# Exploring a nanobody interface with a Solitalea RES protein

An aspartate sits on a helix of our target, a RES superfamily protein from Solitalea, placing a negative charge right beside a patch of leucines and aromatic rings. We approach this site with a 112-residue nanobody. All structures and binding outcomes here are computed predictions, and none has been measured in an assay.

Target sequence: MNIYRISRNPVINNASVEGRWNLGGSYVKYASESRALACMENLVHMGGILPSADYYLLTIELPANYSCLVLKEDQLPKNWRTNLYYTRRLGDDWYEANESLILQVPSCVMSDEYNFLIHAKHEQFQQVRFKTTPFAFDFRVF

Starting nanobody: EVQLVESGGGLVQAGGSLRLSCVASGITISKRFMAWYRQPPGNERDWVATIFSSFTQYADSVKGRFTVSRDNAKNTLYLQMNSLEPEDTATYYCWDFRRQIWGQGTLVTVSS

Modelled complex:
């Protein structure tokens, strides 16, 4: 199964800054179920400004029997999109337990679509493969 | 096998109190991210309260009236419900995040 990350830094095994579902310093990276969603997840943080830096598409291949904890939107408070204290603590519980490679979460950007948190400290991370290709945003979306 | 079993529901008059219990087996509940939800008749399941380690959060509709707690020795999660109103009528469920497990629920009916 393939998941997708668009970023300036094509590394998935280092510590991360704080995000919606993780505390700062956690070894977690975000990917999306599709290239289009990965693109949208970047665009919402760009403020309508065409980036001058190089970006990369990471095509991430998960092992066939990857462990996954799936979180559905109906398992969250109605205000989950703004309740970052809640989502960070939930993600931290998953991270510290280290019982699955993946936490699959609802996208805040696109309803009924999912993002994937990849646990770089999980034993199955050694089976994750990825390849990096250059990525250019279409300038018309800015 | 991991199981969550809710109890303590029943019929209560408006203004009354109930304490719900959620007994866990197959997991140790201490410090885990766990929550109470409720499903009013004919409606979607709504979040009520969450406990994680020493932290708690509540839905606005129950703040000041409901208290979530746990007893690690009894491996039991509690929901203390005070000042009950007819709008609190629902089936109440406990949920464990890590196992993605719901209990079967306990019905609370608040009469006017």
């Amino acid at each position: 199964m393939n998941i997708y990350r668009i970023s300036r830094n094509p590394v998935i095994n280092n510590a991360s800054v704080e995000g919606r579902w993780n505390l700062g310093g956690s070894y977690v990276k975000y990917a999306s179920e599709s290239r289009a969603l990965a693109c949208m997840e970047n665009l919402v943080h760009m403020g309508g400004i065409l980036p001058s830096a190089d970006y990369y598409l990471l095509t991430i291949e998960l092992p066939a029997n990857y462990s996954c904890l799936v979180l559905k939107e109906d398992q969250l408070p109605k205000n989950w999109r703004t309740n970052l204290y809640y989502t960070r603590r939930l993600g931290d519980d998953w991270y510290e337990a280290n019982e699955s490679l993946i936490l699959q979460v609802p996208s805040c950007v696109m309803s009924d679509e999912y993002n994937f948190l990849i646990h770089a400290k999980h034993e199955q991370f050694q089976q994750v493969r990825f390849k990096t290709t250059p990525f250019a945003f279409d300038f018309r979306v800015f | 096998e991991v199981q969550l079993v809710e109890s303590g529901g029943g019929l209560v008059q408006a203004g009354g109190s109930l304490r719900l219990s959620c007994v866990a087996s197959g997991i140790t509940i201490s410090k885990r991210f766990m929550a109470w939800y409720r499903q009013p008749p004919g409606n979607e399941r709504d979040w009520v309260a969450t406990i994680f380690s020493s932290f708690t959060q509540y839905a606005d509709s129950v703040k000041g009236r409901f208290t979530v707690s746990r007893d690690n020795a009894k491996n039991t999660l509690y929901l203390q419900m005070n000042s009950l109103e007819p709008e609190d009528t629902a089936t109440y469920y406990c949920w464990d995040f890590r196992r993605q497990i719901w209990g079967q629920g306990t019905l609370v009916t608040v009469s006017s």

Numbering is sequential along each chain, without an antibody scheme. Each mutant makes one nanobody replacement in the running best, initially the starting design, and is compared with it.

## F33L

Can leucine stand in for Phe33 in CDR1?

Result: F33L is predicted to impair binding severely. Phe33 rests against the target's Tyr86, Arg89, Leu90 and Asp93, our helix aspartate, whereas the mutant cannot be placed reliably. Leucine is still hydrophobic, but probably cannot cover the same surface as a flat ring.

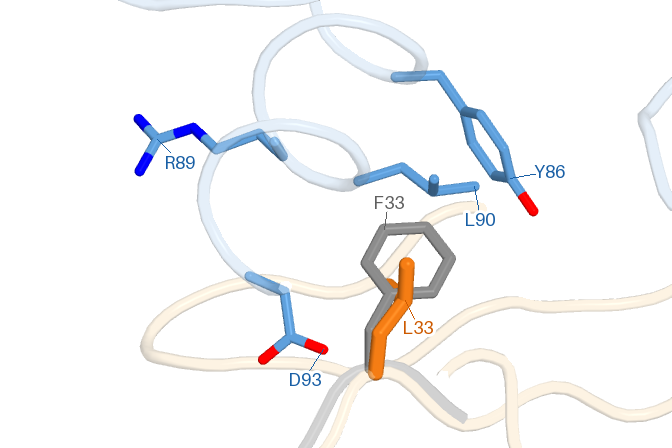
F33L laid onto the earlier design's pose, with the old side chain gray, the new one orange, and target Tyr86, Arg89, Leu90 and Asp93 blue. These views use one predicted model apiece and draw its polar contacts as dashes; the text follows the consensus of the predictions, so the two can differ.

## F33Y

What if that ring gains a hydroxyl?

Result: The mutant is far inferior by the score. Again, no dependable pose emerges. The space beside target Tyr86 and Leu90 may not accommodate a polar tip on the ring.

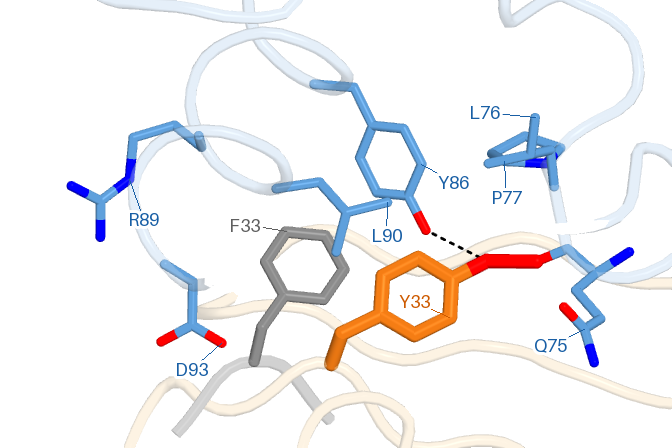
F33Y among target residues including Gln75, Tyr86, Leu90 and Asp93.

## R98F

How does phenylalanine fare in place of Arg98 in CDR3?

Result: It underperforms badly in silico. Phe98 still touches target Asp93 and Ala97 and adds Trp94, but arginine's salt bridge to Asp93 is gone. Among other shifts, nanobody Phe33 and Phe55 lose target Arg89. New packing apparently cannot repay the lost charge pair.

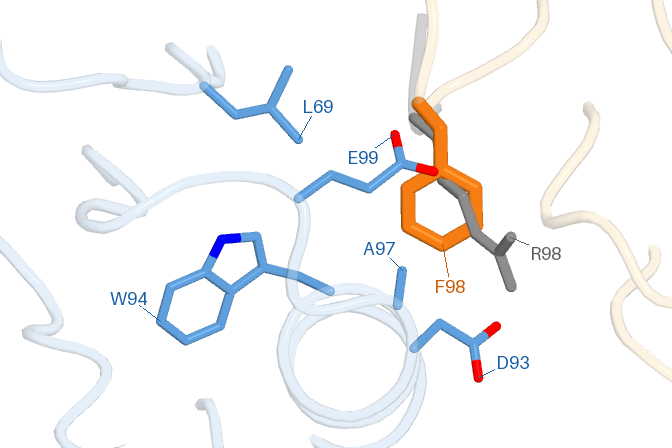
R98F beside target Asp93, Trp94 and Ala97.

## S53K

What happens when Ser53 in CDR2 becomes lysine?

Result: S53K is predicted to improve binding greatly. Serine has no lasting contact with the target, while lysine forms salt bridges with its Asp92 and Glu96. These acids lie about one helical turn apart, an arrangement that likely suits a long, positive side chain. This mutant becomes the running best.

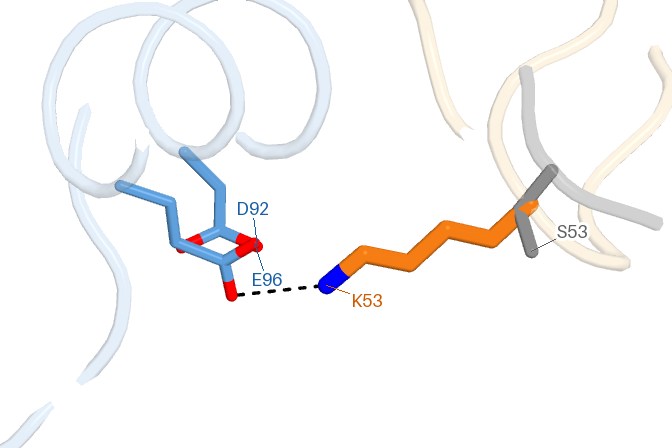
S53K with target Asp92 and Glu96.

## F33Y alongside Lys53

How does tyrosine at position 33 behave with Lys53 present?

Result: It is predicted to be highly damaging. Tyr33 hydrogen-bonds to the backbone of target Gln75 and keeps Tyr86 and Leu90, but gives up Arg89 and Asp93, including a backbone hydrogen bond to the latter. Nanobody Lys53 also loses target Glu96. Satisfying the hydroxyl may pull the ring out of place.

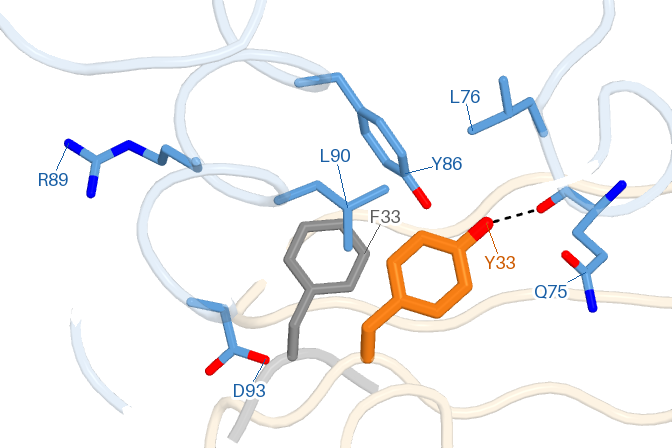
F33Y with target Gln75, Tyr86, Arg89, Leu90 and Asp93.

## F55Y

What does a hydroxyl do on Phe55 in CDR2?

Result: F55Y is predicted to be tolerated, with essentially no change. The ring keeps target Arg89 but leaves Tyr85, and nanobody Trp95 loses target Gln75, suggesting some slack in these contacts. The running best retains Phe55.

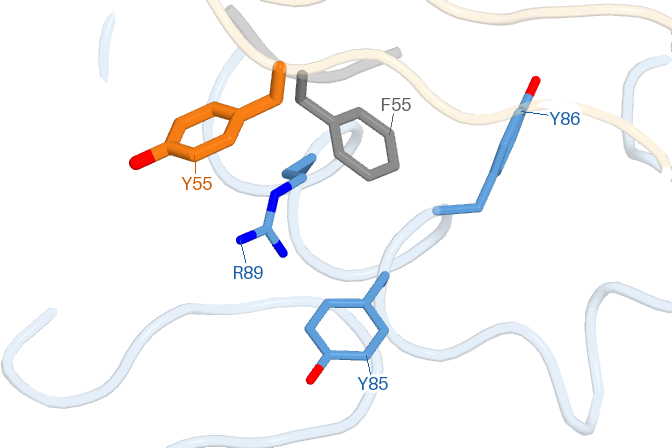
F55Y near target Tyr85, Tyr86 and Arg89.

## R98H

Can histidine take over from Arg98?

Result: R98H is far inferior by the score. Packing against target Asp93 and Ala97 survives, but the salt bridge to Asp93 becomes a hydrogen bond. Histidine is shorter and mostly neutral, so this mutant, like R98F, points to a need for positive charge.

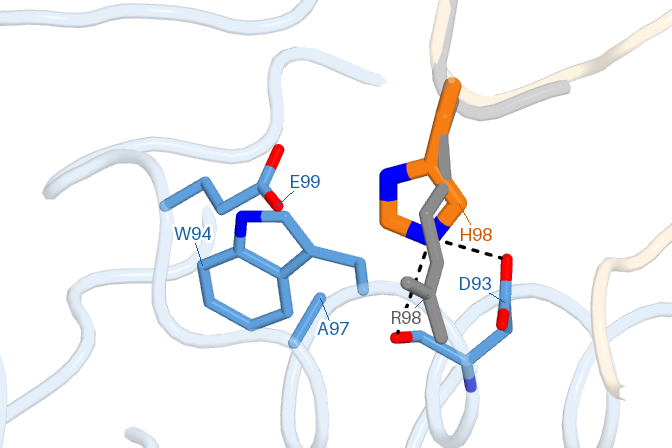
R98H beside target Asp93, Trp94, Ala97 and Glu99.

## Q57E

What follows from turning Gln57 in CDR2 into an acid?

Result: The mutant underperforms in silico. Both side chains hydrogen-bond to target Asn83, and nanobody Arg98 even gains a salt bridge with target Glu99. The contacts do not explain the decline.

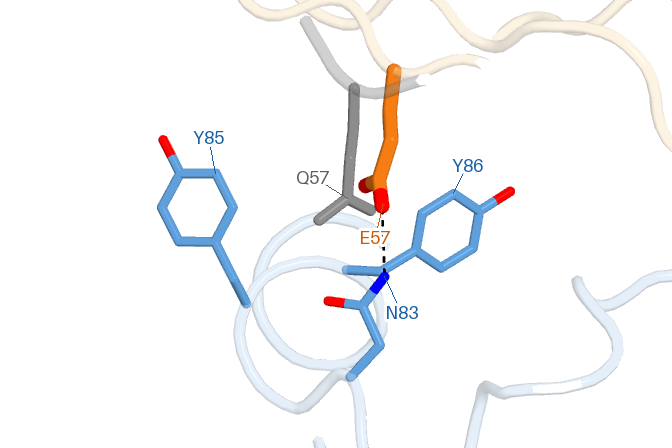
Q57E near target Asn83, Tyr85 and Tyr86.

## F97M

Can methionine fill the place of Phe97 in CDR3?

Result: F97M is predicted to impair binding sharply. Phe97 nestles among the target's Leu69, Leu71, Leu90, Asp93, Trp94 and Leu103, while the mutant's placement is uncertain. This largely hydrophobic pocket seems to prefer a rigid ring to a flexible chain.

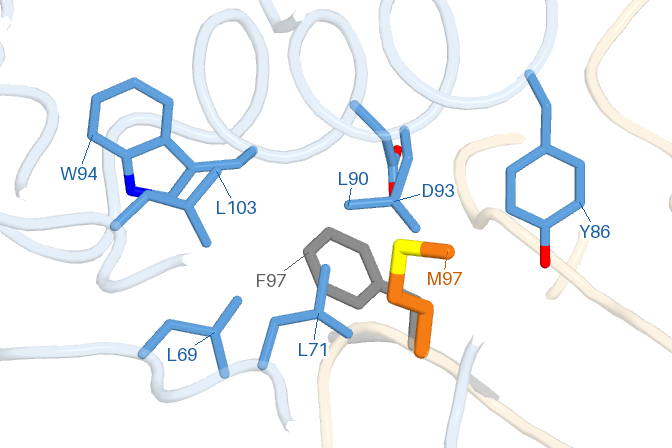
F97M laid onto the earlier pose, among target residues including Leu71, Leu90 and Trp94.

## F52P

How does proline compare with Phe52 in CDR2?

Result: Proline is inferior by the score. Phenylalanine lies against target Arg89, Asp92 and Asp93, whereas proline reaches only Arg89. Next door, nanobody Lys53 loses its bridge to target Glu96. Lost surface and a constrained backbone could both contribute.

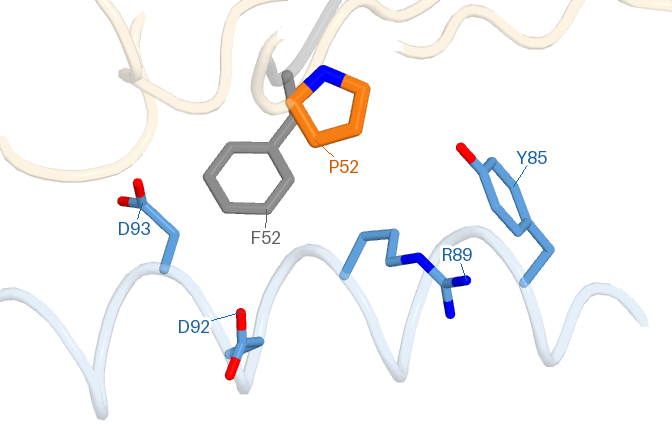
F52P with target Tyr85, Arg89, Asp92 and Asp93.

## Q100K

What does lysine do in place of Gln100 in CDR3?

Result: Q100K underperforms by a wide margin in silico. Glutamine touches target Leu69 and hydrogen-bonds to Gln75, but the mutant has no trustworthy pose. Neither partner is acidic, so lysine's charge may go uncompensated.

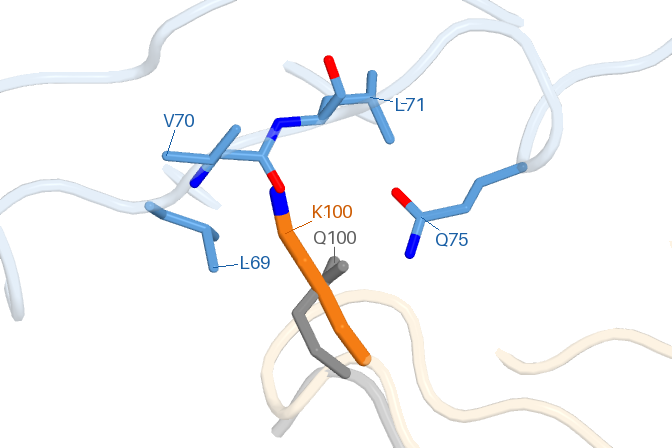
Q100K overlaid on the earlier pose, with target Leu69, Val70, Leu71 and Gln75.

## F33W

Does a larger ring suit position 33?

Result: Tryptophan is predicted to be very damaging. It touches the same target residues as phenylalanine but loses the backbone hydrogen bond to Asp93. Nanobody Phe55 and Gln57 gain contact with target Tyr86, while nanobody Phe52, Lys53 and Phe97 lose target Arg89, Glu96 and Asp93, respectively. The added bulk may push these neighbours away from the helix.

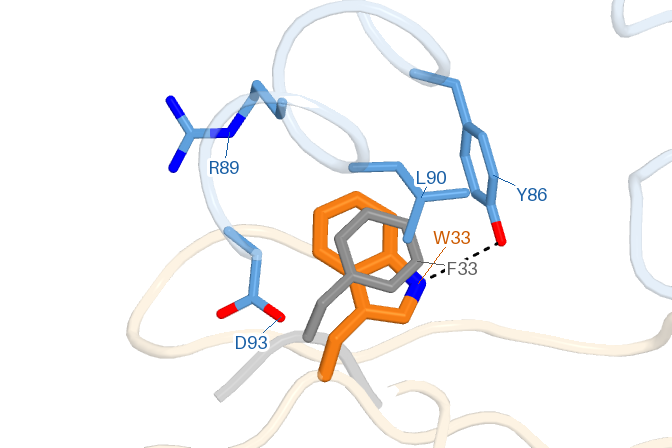
F33W among target Tyr86, Arg89, Leu90 and Asp93.

## K31R

Does exchanging Lys31 in CDR1 for arginine matter?

Result: The two designs are about level by the score. Either side chain only grazes target Asp93, probably leaving little to gain or lose. Lys31 stays.

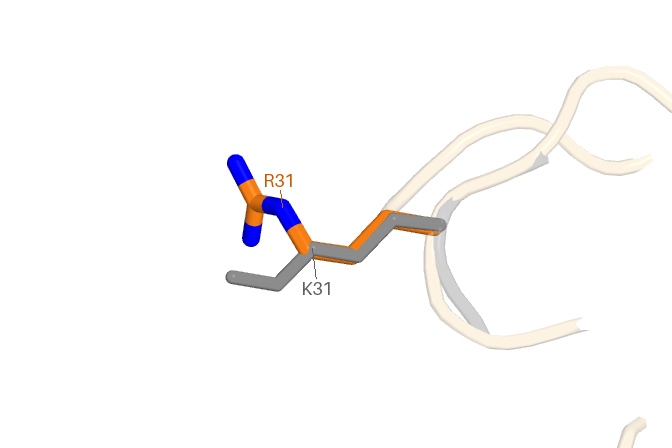
K31R, with no target residue close enough to be drawn.

## F97I

Can branched isoleucine substitute for Phe97?

Result: F97I is far inferior by the score, and no reliable complex is modelled. As with methionine, hydrophobicity alone appears insufficient to replace the ring between the target's leucines and Trp94.

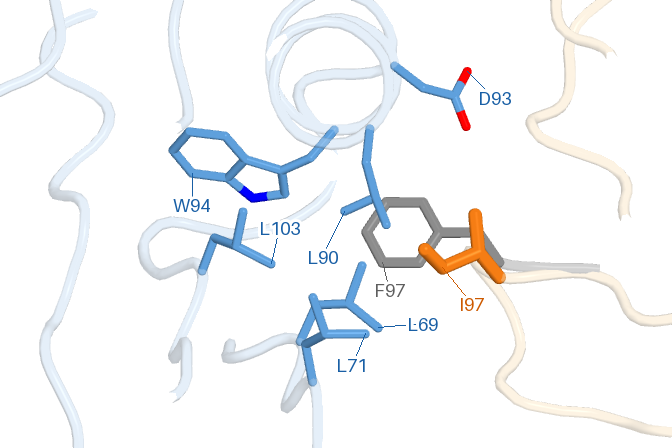
F97I laid onto the earlier pose, with target Leu69, Leu71, Leu90, Asp93, Trp94 and Leu103.

## F52Y

What happens when Phe52 gains a hydroxyl?

Result: F52Y is predicted to be advantageous. Tyrosine preserves the packing against target Arg89, Asp92 and Asp93, and adds hydrogen bonds to Asp92 and the backbone of Asp93. Nanobody Trp95 also picks up target Leu90. The hydroxyl probably helps because it finds polar partners without costing the ring its contacts. The replacement is kept.

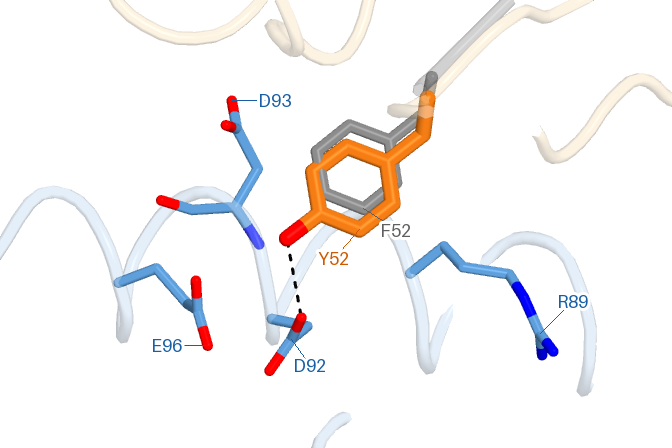
F52Y with target Arg89, Asp92, Asp93 and Glu96.

## The design with S53K and F52Y

The overall best carries S53K and F52Y. It far outperforms the starting nanobody in silico, and its interface is predicted with confidence.

Final nanobody: EVQLVESGGGLVQAGGSLRLSCVASGITISKRFMAWYRQPPGNERDWVATIYKSFTQYADSVKGRFTVSRDNAKNTLYLQMNSLEPEDTATYYCWDFRRQIWGQGTLVTVSS

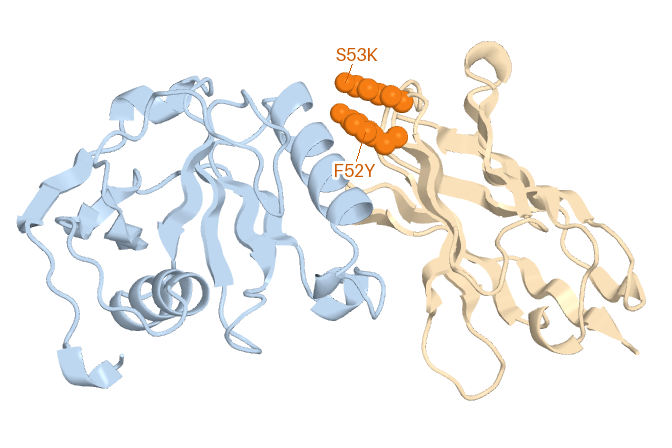
The whole final complex, with the target pale blue, the nanobody pale orange, and the side chains from F52Y and S53K as orange spheres.

## What this target wants from a binder

The predictions favor a core of phenylalanines at nanobody positions 33 and 97, the first against target Tyr86 and Leu90, the second in the leucine-rich pocket beside target Trp94. Nanobody Tyr37, Asp46, Trp47 and Trp95 supply further modelled contacts, though no mutant tests them.

Along the target's acidic helix, the predictions favor well-placed charges and hydrogen bond donors. Nanobody Arg98 pairs with target Asp93, while nanobody Lys53 and Tyr52 both engage target Asp92. Lysine's earlier bridge to target Glu96 is absent from the final model. Neutral glutamine is preferred at nanobody positions 57 and 100 over the charged residues tried, and positions 31 and 55 tolerate the conservative replacements tested.

The predictions argue against shrinking, enlarging or hydroxylating the nanobody's Phe33, removing the aromatic ring at 52 or 97, and neutralizing Arg98. Similar chemistry fares differently from place to place: an added hydroxyl or positive charge appears to pay where a partner is within reach and the existing packing survives.